Our starting design is a helical minibinder of 69 residues, and its target is a DivIVA domain protein from Sanguibacter.

Target sequence: MAMTTSHEVLESRFRSTRLRPGYSVAEVDDYLDRCRATLAHYEGGGRAGTWSSPTTLSKDSRDAALLTAAEVRSVRLPTTRWREGYVMEEVDDLLDGVVNELVRWETVAR

Starting design: SYEDLSLDEKYRLLGRFVRRYGPEYRRLKERYRRERGEPPSEETLFRFAYALLEGGPEAARRLYREVFQ

The predicted pose of the binder on its target:
């Protein structure tokens, strides 16, 4: 069974499209940053529901809250048309992997 | 500056480098392996991502010369 790791999310790439609706590039990139950080937290031995210390509230720590499988499953990413966007099927496929991996972590990292 | 970046910020830049400059990312890794005999470390990749995304063409050229000298 293939596993979606923080490294896989980090190195993920998607085809772009202008001729059909795609997901907003900036919004996908930002969301995947949160997915990567959440997976890295678990891979480093963190527990579900645990965050970075409040004292690390830098410009990057404002998104320190861990994503849940339920949140990723239900995310609604903005779409684009008439400008570059990521092919939605490819992003959806990666997010499905993220959901599956988060379910596993949430079960074992209580 | 690069020295002020948190680890999370470095990963954020690297992810954007991979997605926005995929061919350059691949060429960099291929060249590094060919010339240095091993894949680049994460720290090396962070520095390239920063140079290309925040530093500009001159900073990137300097880093290329420094690494592949």
């Amino acid at each position: 069974m293939a596993m979606t790791t923080s490294h896989e999310v980090l190195e993920s790439r998607f085809r772009s499209t202008r001729l059909r609706p795609g997901y907003s590039v900036a919004e996908v990139d930002d969301y995947l940053d949160r997915c990567r950080a959440t997976l890295a937290h678990y891979e480093g031995g963190g527990r579900a529901g645990t965050w970075s210390s409040p004292t690390t509230l830098s410009k990057d720590s404002r998104d320190a809250a861990l994503l849940t499988a339920a949140e990723v499953r239900s995310v609604r990413l903005p779409t684009t048309r008439w400008r570059e966007g990521y092919v939605m099927e490819e992003v959806d496929d990666l997010l499905d992997g993220v959901v599956n991996e988060l379910v596993r972590w949430e079960t074992v990292a209580r | 500056s690069y020295e002020d970046l948190s680890l999370d910020e470095k990963y954020r830049l690297l992810g954007r480098f991979v997605r926005r400059y995929g061919p350059e990312y691949r060429r960099l890794k291929e060249r590094y392996r060919r010339e240095r005999g091993e894949p680049p470390s994460e720290e090396t990749l962070f520095r390239f991502a920063y140079a290309l995304l925040e530093g500009g063409p001159e900073a990137a050229r300097r880093l290329y010369r420094e690494v592949f000298q």

The binder's first helix makes most of the contact. Its Tyr11 and Leu14 rest against target Leu10, while its Asp8 pairs with target Arg36. Binder Arg12, Arg16, Arg19 and Arg20 face an acidic stretch of the target formed by Asp29, Asp30 and Asp33. From the binder's second helix, Tyr25 and Lys29 reach target Glu11, and Arg26 lies near target Arg13.

Every structure and binding effect here is computed rather than measured. Each new design is made from, and compared with, the best so far, which we call the template.

Does binding survive K29H intact?

Result: Yes, it is predicted to stay about the same. Binder Lys29 forms a salt bridge with target Glu11, whereas the shorter, mostly neutral histidine finds no lasting partner. That bridge appears to contribute little. The starting design remains the template.

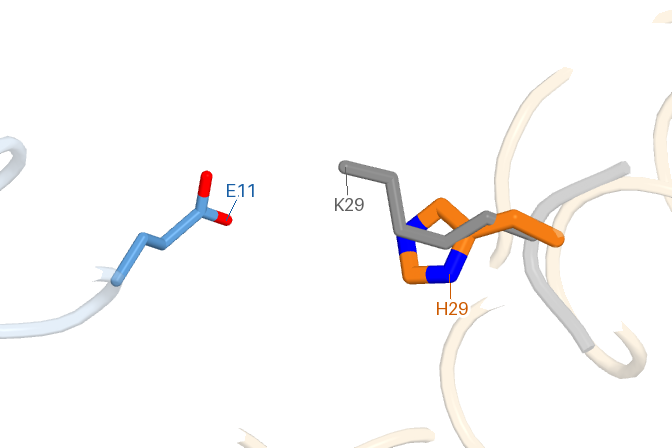
K29H beside target Glu11, with the old side chain in gray, the new one in orange and the target residue in blue. Each close-up shows one of several predicted models, with close polar atoms joined by dashes; the description keeps to bonds found in a majority of the models.

How would you describe the impact of R19Y/R20E on binding?

Result: Strongly negative, by prediction. Both binder arginines pair with target Asp29. Arg19 also hydrogen-bonds to target Ser12 and the Val9 backbone and lies against Phe14 and Leu32, while Arg20 leans on target Val25. The mutant cannot be placed reliably. Removing both positive charges and adding a negative one near an aspartate is a plausible cause, though we cannot separate the mutations.

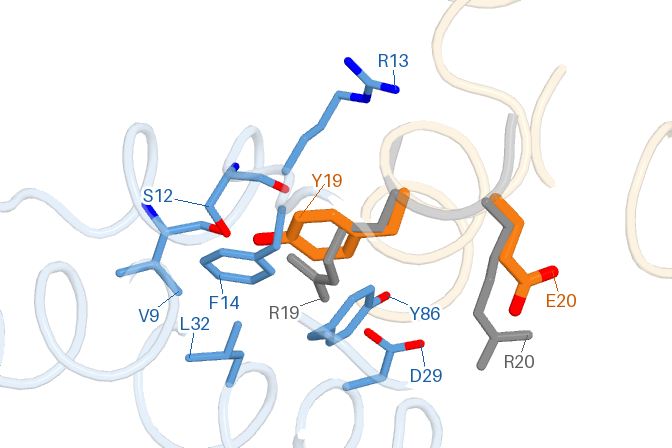
R19Y/R20E laid onto the template's pose, with target Val9, Ser12, Arg13, Phe14, Asp29, Leu32 and Tyr86.

Weaker or stronger: the binder with V18A/R19K?

Result: Much weaker in the prediction, with no dependable binding position. Binder Val18 sits against target Glu11 and Arg13, and alanine offers less surface there. Lysine keeps the charge of binder Arg19 but lacks its flat guanidinium group, which donates hydrogen bonds in several directions. Either loss could be responsible.

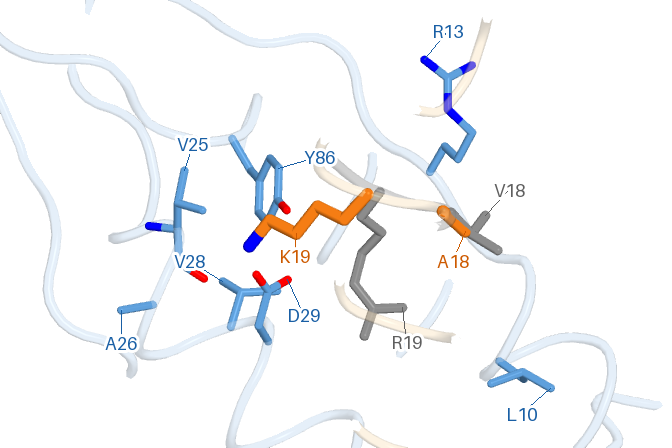
V18A/R19K laid onto the template's pose, with target residues including Leu10, Arg13, Asp29 and Tyr86.

Is binding gained or reduced with R26D?

Result: Gained, by a large predicted margin. Arg26, on the binder's second helix, holds a positive charge close to target Arg13. Aspartate forms a salt bridge with that same residue, so the gain probably comes from turning repulsion into attraction. R26D is carried forward in the new template.

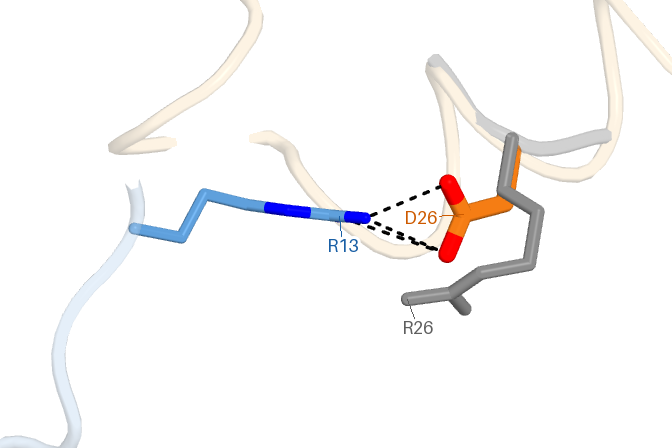
R26D beside target Arg13.

Does binding survive R19I intact?

Result: No, predicted binding weakens sharply, and the binder's placement becomes uncertain. An isoleucine side chain might touch target Leu32, but it cannot reproduce arginine's hydrogen bonds to target Val9 and Ser12 or its salt bridge with Asp29. Here binder Arg19 changes alone, giving direct evidence that the modelled interface depends on it.

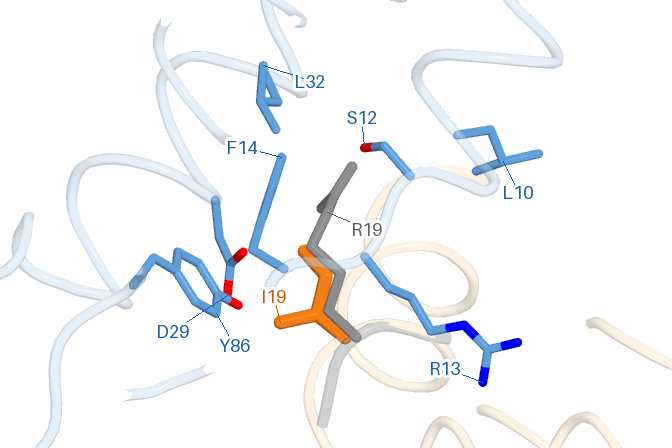
R19I laid onto the template's pose, with target residues including Ser12, Phe14, Asp29 and Leu32.

How would you describe the impact of Y11R on binding?

Result: Very negative, according to the computation. Tyr11, on the binder's first helix, lies against target Leu10 and Arg36. With arginine there, no trustworthy arrangement emerges. Losing the aromatic ring probably costs packing, and a positive charge near target Arg36 may add to the penalty.

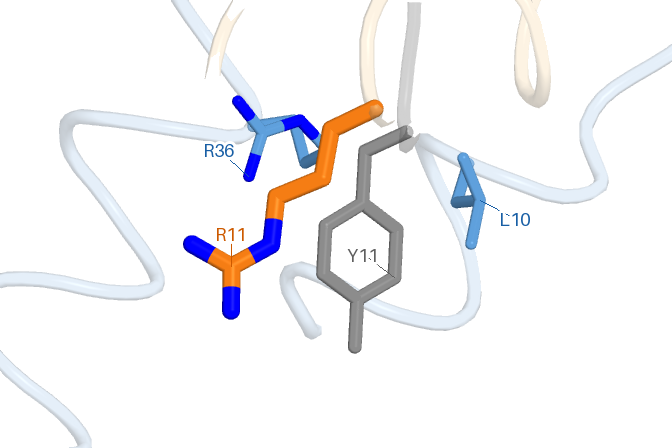
Y11R with target Leu10 and Arg36.

Weaker or stronger: the binder with Y11E?

Result: Far weaker, as modelled. Glutamate still touches target Leu10 and Arg36 and even adds a salt bridge to the latter. Binder Lys29 loses its bridge to target Glu11, but that looked dispensable earlier, so the contacts alone do not explain the drop. Perhaps a carboxylate is a poor substitute for a broad ring beside a leucine.

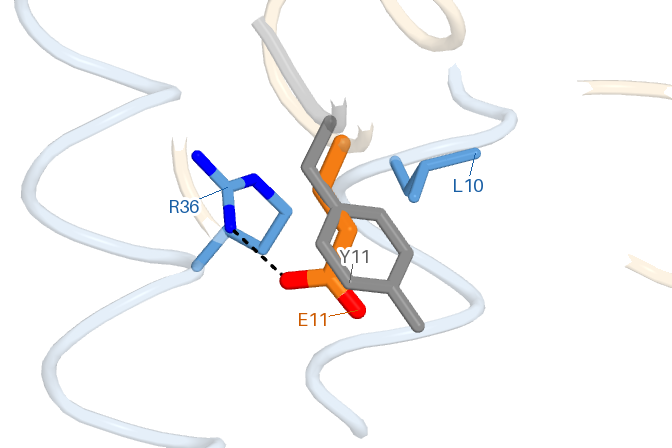
Y11E with target Leu10 and Arg36.

Is binding gained or reduced with L14F?

Result: Reduced, the prediction says. Phenylalanine at binder position 14 meets target Leu10 just as leucine does, while the bridge from binder Lys29 to target Glu11 disappears. The cause is not evident from these contacts, although the bulkier ring may fit less well and shift the binder.

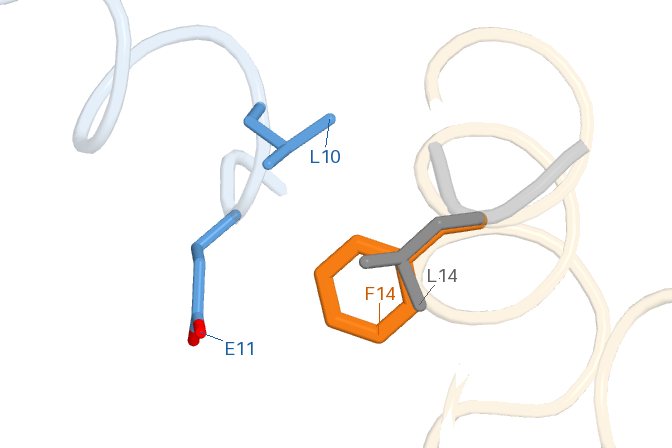
L14F with target Leu10 and Glu11.

Does binding survive L14P/R16V intact?

Result: No, it is expected to weaken greatly, and the complex has no reliable geometry. In the template, binder Leu14 touches target Leu10, and binder Arg16 lies along target Asp29 while pairing with Asp30 and Asp33. Proline lacks a backbone amide hydrogen and could disrupt the first helix, but valine also removes a charge, so neither can take the blame alone.

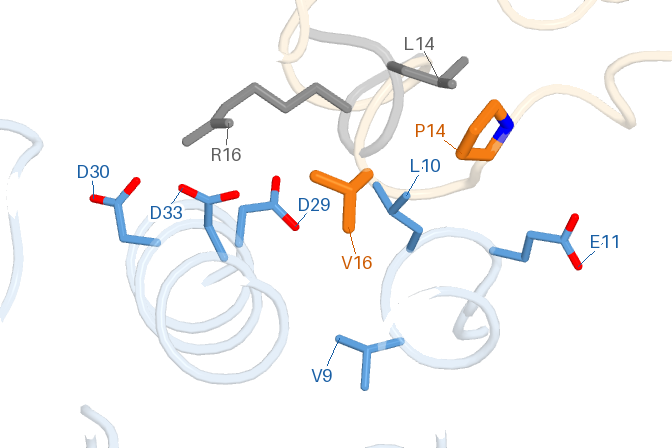
L14P/R16V with target Val9, Leu10, Glu11, Asp29, Asp30 and Asp33.

How would you describe the impact of Y11N on binding?

Result: Heavily negative in the prediction, with no convincing placement. Small, polar asparagine is unlikely to cover target Leu10 and Arg36 as tyrosine does. Positive, negative and neutral replacements for binder Tyr11 all fare badly, which suggests that the ring's size and packing are what count.

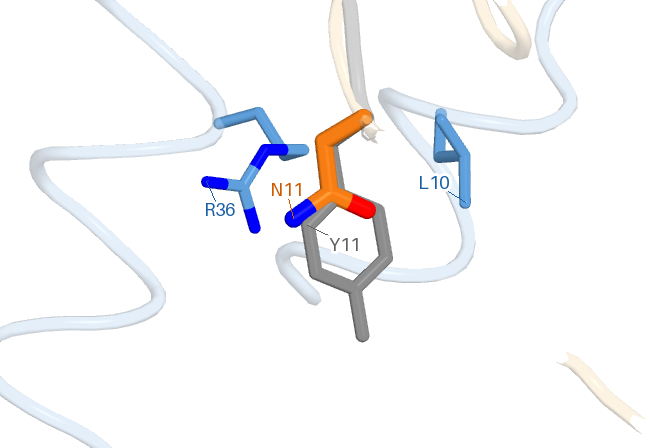
Y11N laid onto the template's pose, with target Leu10 and Arg36.

Weaker or stronger: the binder with L14V/R20N?

Result: Predicted to be much weaker. Binder Val14 still reaches target Leu10, and binder Asn20 makes a hydrogen bond to target Asp29 in place of a salt bridge. Elsewhere, binder Arg16 loses its bridges to target Asp30 and Asp33, as does binder Lys29 to target Glu11. The shorter side chains may together loosen the helix's seating, but their separate shares are unknown.

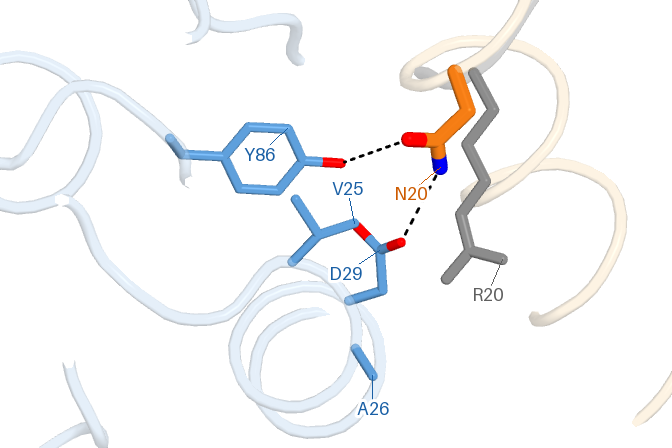
R20N with target Val25, Ala26, Asp29 and Tyr86.

Is binding gained or reduced with R16K?

Result: Neither; computed binding is about unchanged, and we keep the template. Lysine only grazes target Asp29 and Asp30, giving up arginine's salt bridges to Asp30 and Asp33. Meanwhile, binder Arg19 gains contact with target Tyr86. Either those bridges are worth little or the new contact offsets their loss.

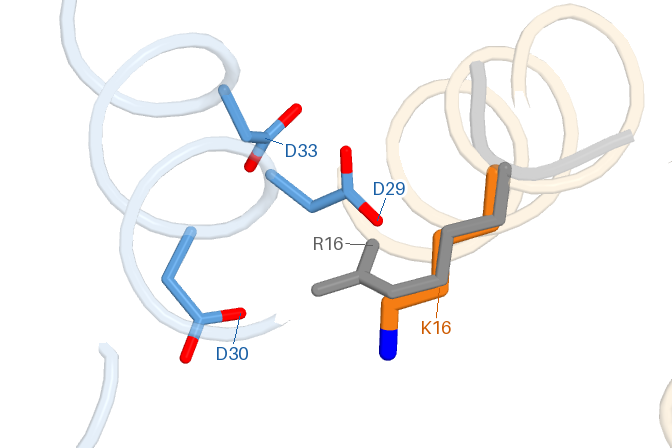
R16K with target Asp29, Asp30 and Asp33.

Does binding survive Y25H intact?

Result: No, modelled binding weakens. Binder Tyr25 both rests against target Glu11 and hydrogen-bonds to it, while histidine keeps no consistent contact. The smaller ring presumably cannot span the gap from the second helix.

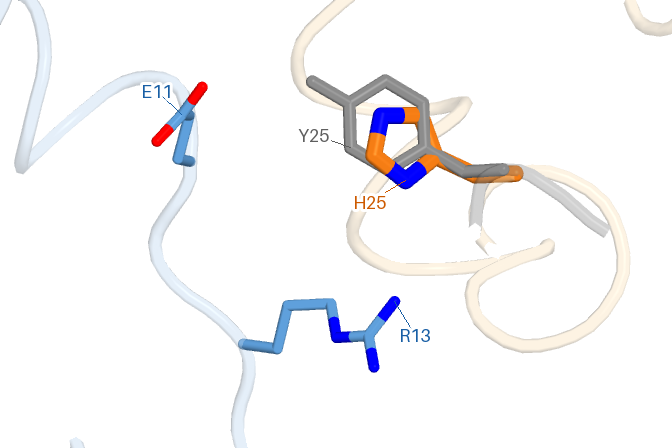
Y25H with target Glu11 and Arg13.

How would you describe the impact of R16G on binding?

Result: Negative, as computed. Glycine gives up contact with target Asp29, Asp30 and Asp33, and binder Arg12 no longer nestles against Asp33, although binder Arg19 gains target Tyr86. Since lysine sheds the same salt bridges without penalty, the likelier problem is that glycine makes the first helix too flexible.

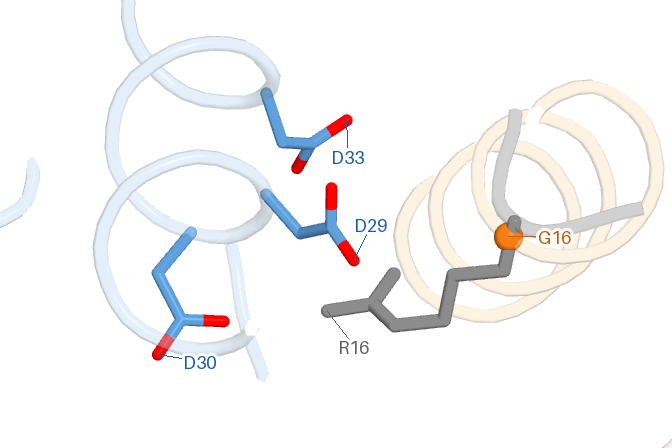
R16G with target Asp29, Asp30 and Asp33.

Weaker or stronger: the binder with Y11R/F46Y?

Result: Far weaker by prediction, and the binding position is unresolved. Binder Phe46, on the third helix, has no regular contact with the target. Y11R removes the ring from target Leu10 and Arg36 and is already very costly alone, so we learn little about F46Y.

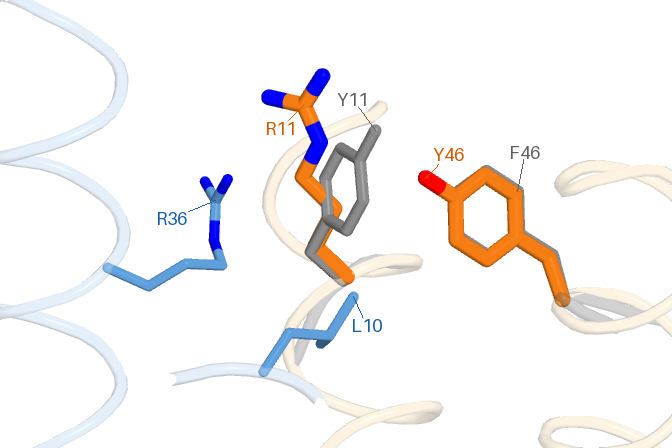
Y11R/F46Y laid onto the template's pose, with target Leu10 and Arg36.

Is binding gained or reduced with A60F?

Result: Neither; the prediction hardly moves. Position 60 is on the binder's fourth helix, where neither alanine nor phenylalanine engages the target, which probably explains the tolerance. The template still carries only R26D.

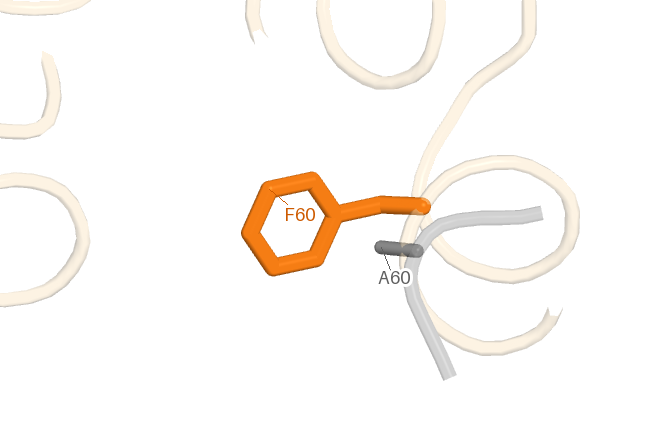
A60F, with no target residue close enough to be drawn.

Does binding survive R16I/A60L intact?

Result: Yes, and it is predicted to improve. Binder Ile16 merely brushes target Asp29, with no bridges to Asp30 or Asp33, and binder Leu60 stays clear of the target. Binder Arg19 now settles against target Tyr86, and binder Arg20 against target Val25. Lost are Arg19's hydrogen bond to the target Ser12 backbone and binder Lys29's bridge to target Glu11. The first helix may sit more snugly, but neither mutation is tested alone, so the credit belongs to the pair. Both are carried forward.

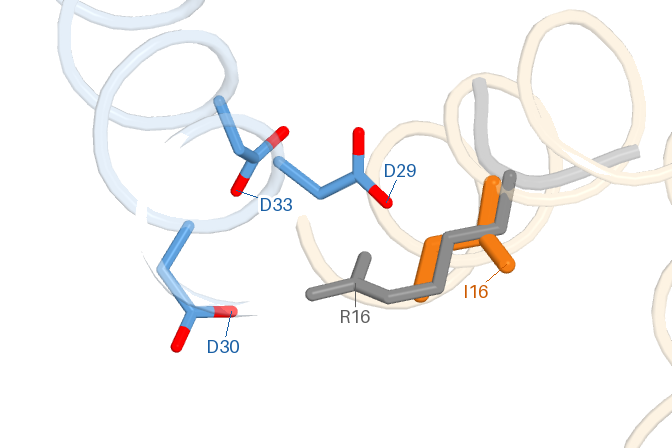
R16I with target Asp29, Asp30 and Asp33.

The best design overall is therefore R16I/R26D/A60L, predicted to bind far better than the starting design.

Final sequence: SYEDLSLDEKYRLLGIFVRRYGPEYDRLKERYRRERGEPPSEETLFRFAYALLEGGPEALRRLYREVFQ

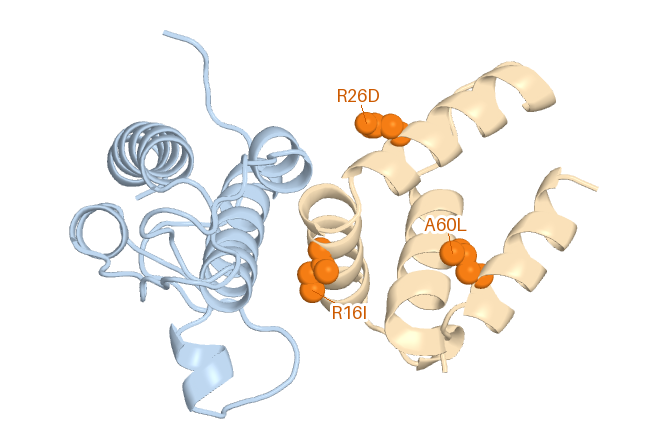
The whole final complex, with the target in pale blue, the binder in pale orange and the side chains changed by R16I/R26D/A60L as orange spheres.

So what does this target want from a binder? On the binder's first helix, the predictions favor arginine at 19, where it combines hydrogen bonds to target Val9 and Ser12, a salt bridge to Asp29, and packing against Phe14, Leu32 and Tyr86. They favor tyrosine at binder position 11 and leucine at 14 to cover target Leu10. Binder Val18 and Arg20 also seem worth keeping, though each is changed only alongside another mutation. On the second helix, they favor tyrosine at 25 to reach target Glu11 and aspartate at 26 to pair with target Arg13.

Salt bridges are not all equally valuable here: those from binder positions 16 and 29 appear dispensable, and a new one at 11 does not make up for the ring. The predictions argue against a positive charge facing target Arg13, charged or small polar replacements for binder Tyr11, extra bulk at 14, a shorter ring at 25, and helix-breaking residues within the first helix.